Reading the interface between a minibinder and RidA

The surface this binder covers on RidA, an enamine deaminase from Pseudomonadota, consists of a short helical turn, nearby loops and one face of a longer helix. The 70-residue binder meets it with two helices and the loop between them.

Target sequence: MKKQAIESSNPIFATKDGSTIFKKFGYSPAVRAGDFIYVAGQIGLNPDGSMPENDEGQIVNAFDRLKIVIEEAGASLDDIVELVSYHVGLQNHLGRFVEIKNRYIREPFPTWTILEIAGLARPGLVIEIKAVAYAPR

Starting binder: SRLPERFRRGIDRTLEQLRRDPEAFSFSMAVSFYERSLALAEKAGPEEAERVRAIFREYLERRAEIERSR

In silico complex, binder last:
């Protein structure tokens, strides 16, 4: 069976011309392959493109975006089996990240890979998260 | 003109989620969702815009009740 790209219908991803950021930059918010859903990396910008005042705001935005996309794919955060988080300045916000993550990600926990990186797509971004869910039809 | 079909469903789904659970998303994300949804709904016409406003007004009332109970 072919992979199934998931389109987003949420206006937080809309562009001014009525398209989406996914079509603008040529990627899918999520892709289903069999029983698994692969969710694209979610960053912490506000939907209007501005930067939140602090790292906590970016972390919350990233998890809210993840929740929106995974639910549009027909799954929930509880179906996540693998979480990967990429951080700029990890030691500045690790404790805060864990606290916020535990508000969204509940037992039984997914696997988690956490990385310090040199940078993300825009100056000022400090977080990107991606996930794989197991969601048999 | 009408909303593109793809955004109409997403707006309706998220509004219903917020009605059922005002804490489904952060307040900041809920406000951002509302502002972008309203911009799209206004292009579709005043009935659609008022529907979005009314549901979000109810959400704000529910959110205030929760804050009072803390």
């Amino acid at each position: 069976m072919k992979k199934q790209a998931i389109e987003s219908s949420n206006p937080i991803f809309a562009t001014k011309d009525g398209s989406t950021i996914f079509k603008k930059f040529g990627y899918s918010p999520a892709v289903r392959a069999g029983d698994f859903i692969y969710v694209a990396g979610q960053i912490g910008l506000n939907p209007d493109g501005s930067m939140p005042e602090n790292d906590e705001g970016q972390i919350v935005n990233a998890f809210d975006r993840l929740k929106i996309v995974i639910e549009e794919a027909g799954a929930s955060l509880d179906d996540i089996v693998e979480l990967v988080s990429y951080h700029v300045g990890l030691q500045n916000h690790l404790g805060r990240f864990v606290e916020i993550k535990n508000r969204y990600i509940r037992e039984p926990f997914p696997t988690w890979t956490i990385l310090e990186i040199a940078g993300l797509a825009r100056p000022g971004l400090v977080i990107e998260i991606k996930a794989v869910a197991y969601a048999p039809r | 003109s009408r909303l593109p079909e793809r955004f109409r469903r997403g707006i309706d789904r998220t509004l219903e989620q917020l009605r059922r659970d005002p804490e489904a998303f952060s307040f900041s994300m809920a406000v951002s969702f509302y502002e972008r949804s309203l911009a799209l709904a206004e292009k579709a016409g005043p009935e659609e815009a008022e529907r979005v406003r009314a549901i979000f007004r109810e959400y704000l009332e529910r959110r205030a009740e929760i804050e009072r109970s803390r």

All structures and outcomes here are computed predictions, untested by experiment. Each mutant changes the binder and is compared with the parent, the best design up to that point.

The first mutant is Arg13His + Met29Phe + Arg36Val. In helix 1, Arg13 grazes the target's Glu72. In helix 2, Met29 rests on the target's Ile12, Pro47, Asn61 and Asp64, while Arg36 hydrogen-bonds to the backbone of its Pro11, Ala14 and Pro47. Does the mutant improve on the starting design?

Prediction: Yes, an improvement, and it becomes the parent. His13 meets the target's Glu71, Phe29 trades Ile12 for Arg65 and Ile68, and Val36 touches Pro11, Pro47 and Asp48. Broader nonpolar packing may outweigh the lost hydrogen bonds, though no single change can take the credit.

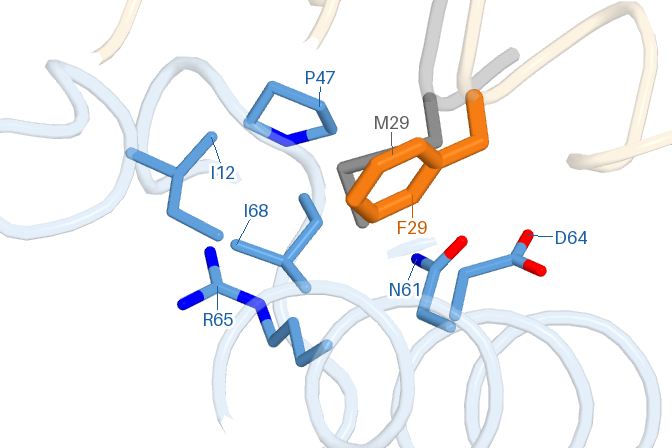
Met29Phe beside the target's Pro47, Asn61, Asp64, Arg65 and Ile68, with the old side chain gray, the new one orange and target residues blue. Each close-up shows one of several predicted models, with close polar atoms joined by dashes; a bond that most other predictions lack is treated as absent in the text.

Phe7Tyr adds a hydroxyl to a helix 1 ring that lies against the target's Ser9, Asn10, Pro11, Ala14 and Thr20. What does this do to binding?

Prediction: Unfavourable; binding suffers. Tyr7 hydrogen-bonds to the target's Ser19 backbone but keeps only Pro11 and Ala14 as packing partners. The bond apparently does not repay the lost fit.

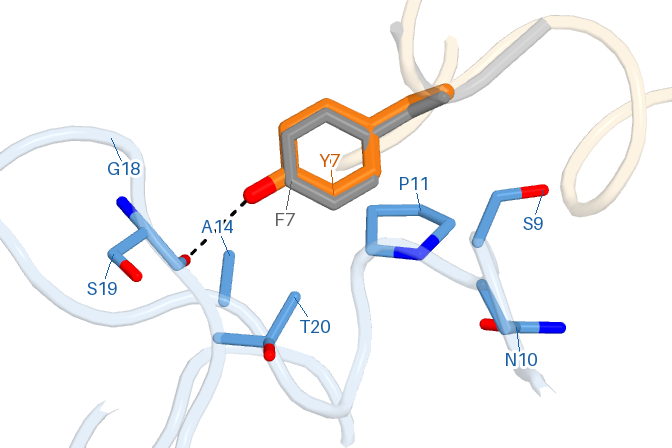
Phe7Tyr with the target's Pro11, Ala14, Ser19 and Thr20.

Phe7Trp + Phe25Asn enlarges that ring and replaces the loop phenylalanine lying on the target's Asp64, Lys67 and Ile68. Is the pair neutral?

Prediction: No, it is strongly detrimental. Trp7 keeps the old contacts, but Asn25 reaches only Asp64, with a hydrogen bond. The binder's Gln17 and Ala24 also lose their bonds to the target. Losing the loop's ring is the likelier cause, though it is not tested alone.

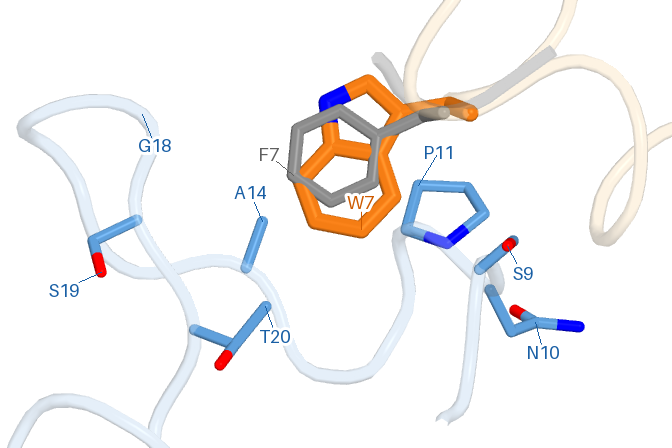
Phe7Trp with the target's Ser9, Asn10, Pro11, Ala14 and Thr20.

In Arg9Gln + Ser26Met, helix 1's Arg9 only brushes the target's Ser9, while the loop's Ser26 bonds to the target's Asp64 through both backbone and side chain. Does this beat the parent?

Prediction: No, it is a step backward. Gln9 stays peripheral. Met26 reaches the target's Val60 and keeps the backbone bond, but lacks a hydroxyl for the carboxylate, which probably explains the loss.

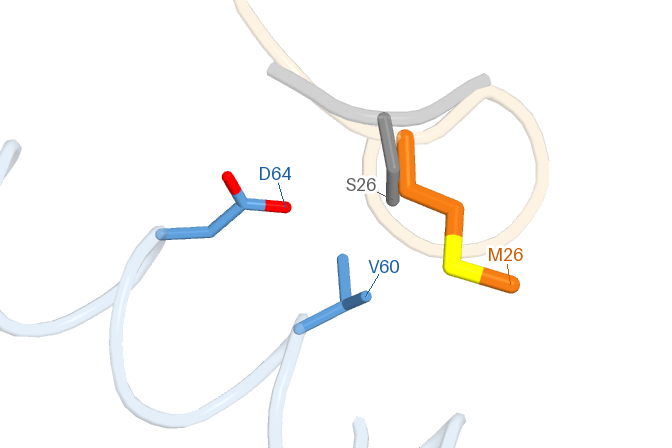
Ser26Met with the target's Val60 and Asp64.

Gln17Leu + Ser32Val replaces a helix 1 residue hydrogen-bonded to the target's Glu71 and a helix 2 residue touching its Pro47. How does binding respond?

Prediction: Favourably; binding improves, and both changes carry forward. Leu17 lies against Glu71, and Val32 touches Asp48 as well as Pro47. Even charged residues offer carbon atoms to pack against, which may help either change.

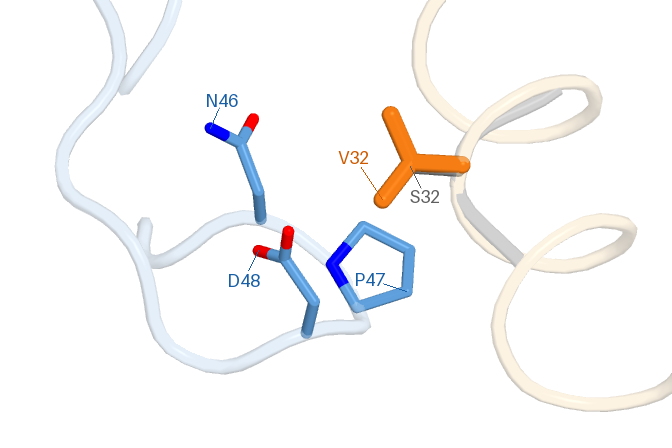
Ser32Val with the target's Asn46, Pro47 and Asp48.

Phe33Tyr alters a helix 2 ring resting on the target's Pro11, Ile12 and Pro47. Is this change neutral?

Prediction: Yes, about neutral, so the parent stays. Tyr33 gives up Pro11 but packs against and hydrogen-bonds to the target's Asn10. Gain and loss seem to cancel.

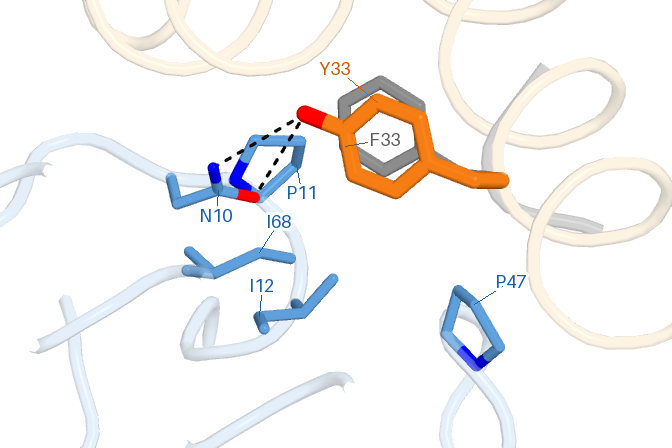
Phe33Tyr with the target's Asn10, Pro11, Ile12 and Pro47.

Next is Arg20Met + Ser37Asn + Leu40Tyr. Helix 1's Arg20 forms a salt bridge with the target's Glu71. In helix 2, Ser37 has no regular partner and Leu40 touches the target's Pro11. Is this an improvement?

Prediction: No, it is a long step backward. No reliable bound arrangement emerges, so there are no contacts to explain it. Losing the salt bridge or crowding Pro11 could contribute.

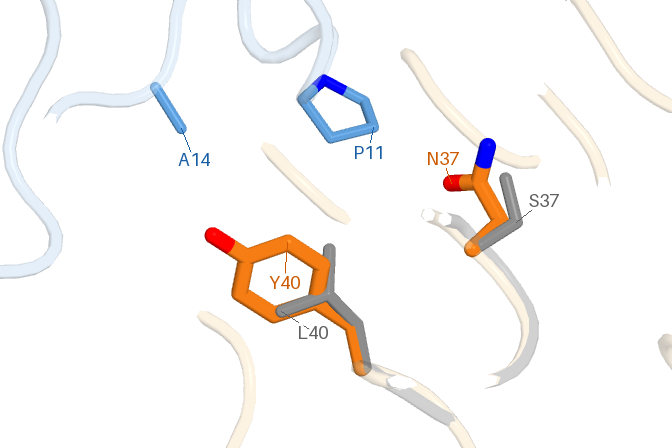
Leu40Tyr + Ser37Asn overlaid on the parent's pose, with the target's Pro11 and Ala14.

Ile11Thr puts a smaller, more polar side chain where helix 1 touches the target's Pro11. What is the effect?

Prediction: Favourable; binding improves, giving a new parent. Thr11 still touches Pro11. The binder's Leu3, Pro4 and Thr14 gain packing on the target's Ala14, Gly18 and Ile68, respectively, while the binder's Gly10 loses its backbone bonds to the target and Phe33 leaves Pro11. The smaller residue may let the helix settle differently.

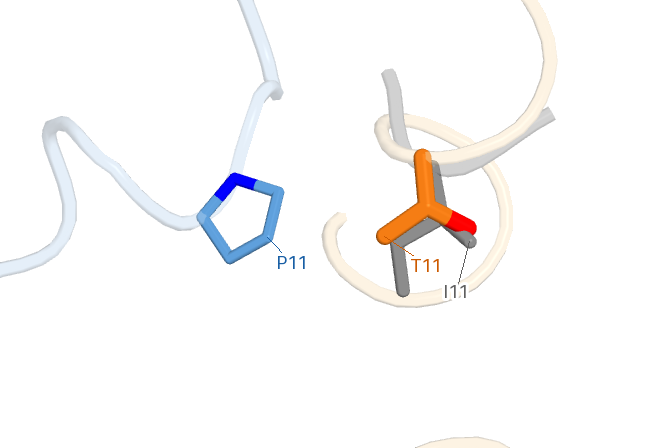
Ile11Thr with the target's Pro11.

Thr11Ile + Val32Ser + Phe33Tyr involves binder residues touching the target's Pro11, its Pro47 and Asp48, and its Asn10, Ile12 and Pro47, respectively. Is the combination neutral?

Prediction: No, it is detrimental. Tyr33 again bonds to Asn10, but Ser32 loses Asp48, and the binder's Leu3 and Pro4 lose their contacts as Gly10 regains its bonds. Since Tyr33 was neutral earlier, the two reversions are the likelier cause.

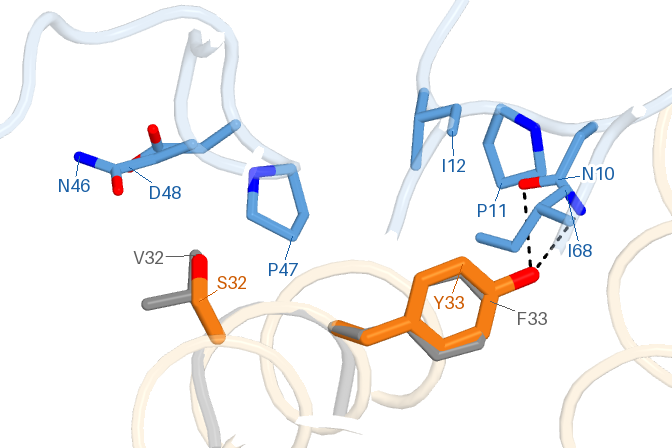
Phe33Tyr + Val32Ser with the target's Asn10, Ile12, Pro47 and Asp48.

Phe25Glu + Phe29His changes both rings that flank the target's Asp64 and Ile68. Does it outdo the parent?

Prediction: No, it falls far behind, with no dependable placement on the target. Both replacements are more polar, and Glu25 would bring a negative charge near Asp64; either could be responsible.

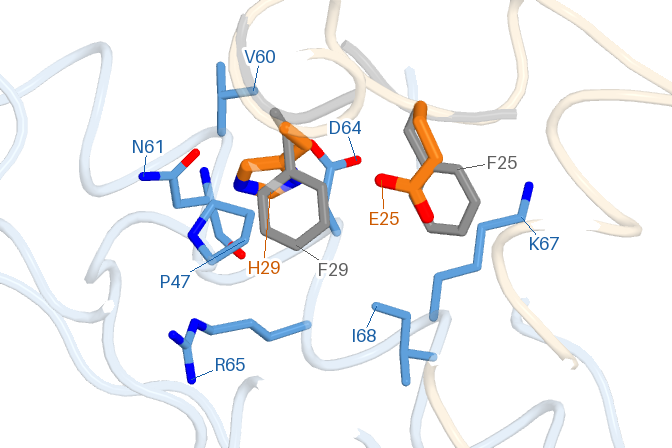
Phe29His + Phe25Glu overlaid on the parent's pose, with the target's Pro47, Asp64, Lys67 and Ile68.

Val32Lys lengthens and charges the helix 2 side chain beside the target's Pro47 and Asp48. How is binding affected?

Prediction: Favourably; binding improves, and Lys32 is kept. It lies along the target's Asn46 and Pro47, with no salt bridge to Asp48. Its long carbon chain probably suits this loop, though general attraction to the nearby acid may help.

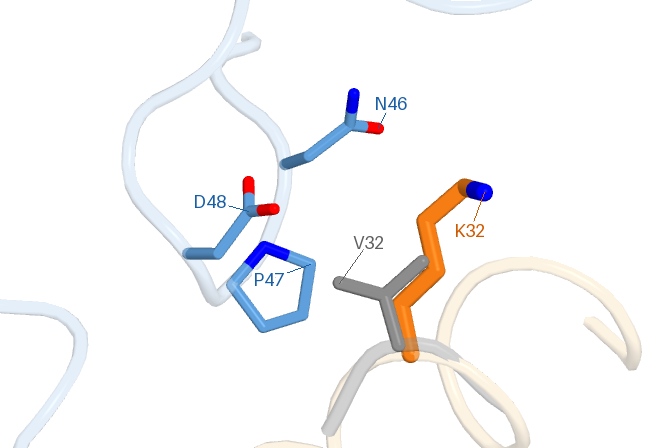
Val32Lys with the target's Asn46, Pro47 and Asp48.

Phe25Asn + Leu40Ser alters the loop ring on the target's Asp64, Lys67 and Ile68, and the leucine on its Pro11. Is this neutral?

Prediction: No, it is severely detrimental, and the complex cannot be modelled with confidence. Both changes remove nonpolar surface. Every mutant lacking Phe25 fares badly, suggesting that the ring matters, although each carries another change.

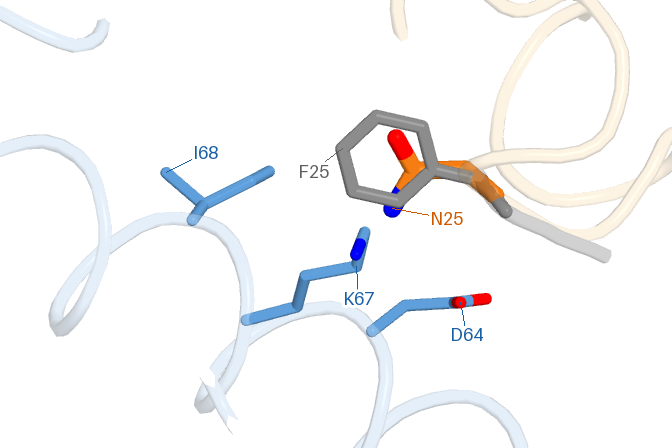
Phe25Asn with the target's Asp64, Lys67 and Ile68.

In Pro4Ala + Leu17Glu, Pro4 near the binder's start touches the target's Gly18, and Leu17 rests on its Glu71. Is the mutant better than its parent?

Prediction: No, it is a step backward. Ala4 makes no lasting contact, and the binder's Arg6 and Phe7 also leave Gly18. Glu17 forms a salt bridge with the target's Lys67 but sits close to Glu71, where repulsion may offset the gain.

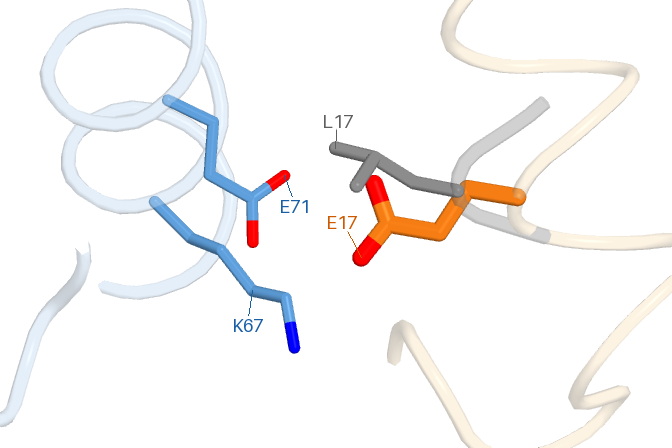
Leu17Glu with the target's Lys67 and Glu71.

Phe29Asp puts a short acid in place of the ring contacting the target's Pro47, Asn61, Asp64, Arg65 and Ile68. What happens to binding?

Prediction: Very unfavourable; binding suffers badly, and no convincing complex forms. Aspartate would probably leave the space underfilled and repel Asp64.

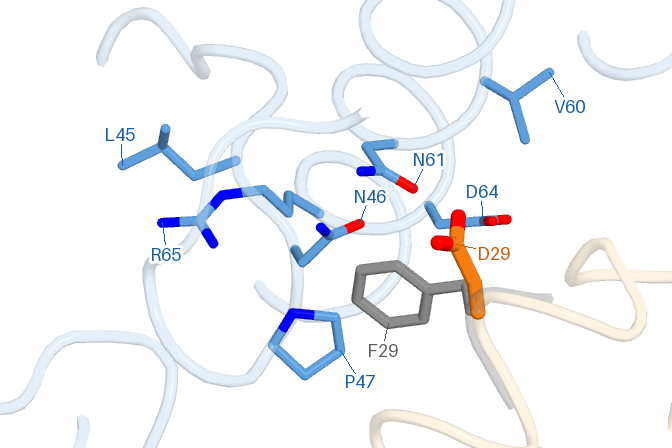
Phe29Asp overlaid on the parent's pose, with the target's Pro47, Asn61, Asp64 and Arg65.

Phe29Arg offers those same target residues a long, positive side chain. Is that a neutral swap?

Prediction: No, it is highly detrimental, again leaving the binder's position uncertain. With both charges faring poorly, the site seems to need the ring's nonpolar packing despite its charged rim.

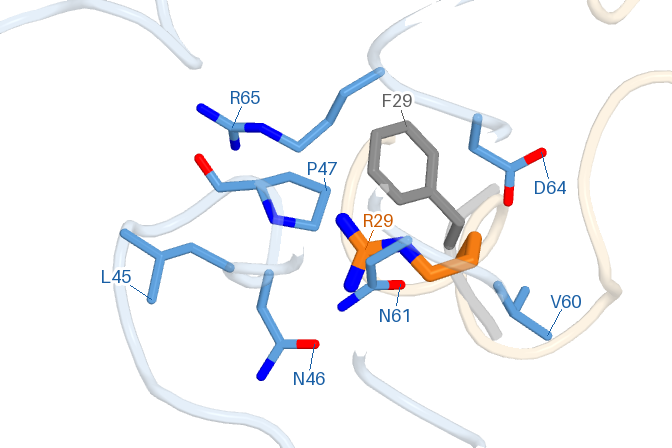
Phe29Arg overlaid on the parent's pose, with the target's Pro47, Asn61, Asp64 and Arg65.

Consider Gly10Arg + His13Phe + Phe29Leu. In helix 1, Gly10 skims the target's Ser9, Asn10, Pro11 and Glu72, and His13 touches its Glu71 and Glu72. Phe29 occupies the site beside the target's Pro47 and Ile68. Does this improve on the parent?

Prediction: No, it is far worse, with no trustworthy pose to inspect. Arginine may not fit where glycine sat, or leucine may replace the ring poorly; the effects cannot be separated.

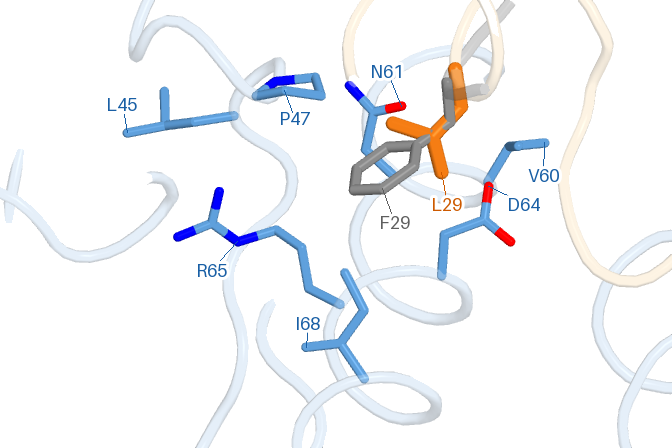
Phe29Leu overlaid on the parent's pose, with the target's Pro47, Asp64, Arg65 and Ile68.

The best design overall is the Val32Lys mutant, which differs from the start by Ile11Thr + Arg13His + Gln17Leu + Met29Phe + Ser32Lys + Arg36Val. It is predicted to bind far better, with a confidently modelled interface.

Final binder: SRLPERFRRGTDHTLELLRRDPEAFSFSFAVKFYEVSLALAEKAGPEEAERVRAIFREYLERRAEIERSR

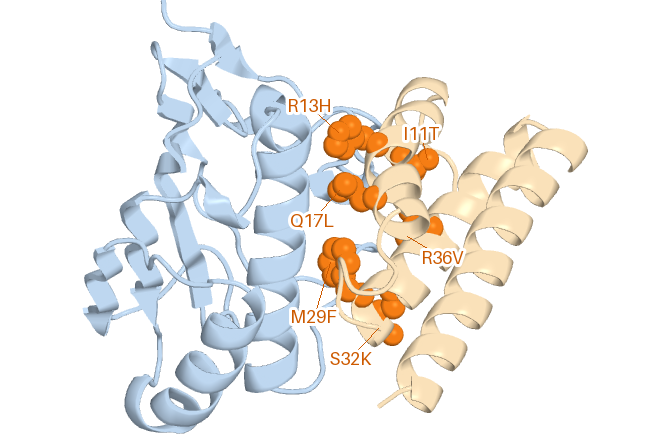
The final complex, with the target pale blue, the binder pale orange and side chains that differ from the start as orange spheres.

The predictions favor a binder built around phenylalanines: Phe7 by the target's Pro11 and Ala14, Phe25 across its Asp64, Lys67 and Ile68, and Phe29 between its Pro47 and long helix. Binder position 33 accepts phenylalanine or tyrosine. Around these, they favor a small threonine at 11 and a long lysine at 32. With less direct evidence, they support Ser26 bonding to the target's Asp64, His13 and Leu17 against its Glu71, and nonpolar Val36 and Leu40 on its Pro11.

They argue against charge at binder position 29 and tyrosine at 7 and, more tentatively, against polar residues at 25 and an acid at 17. On this surface, a new hydrogen bond or salt bridge is not expected to make up for lost packing.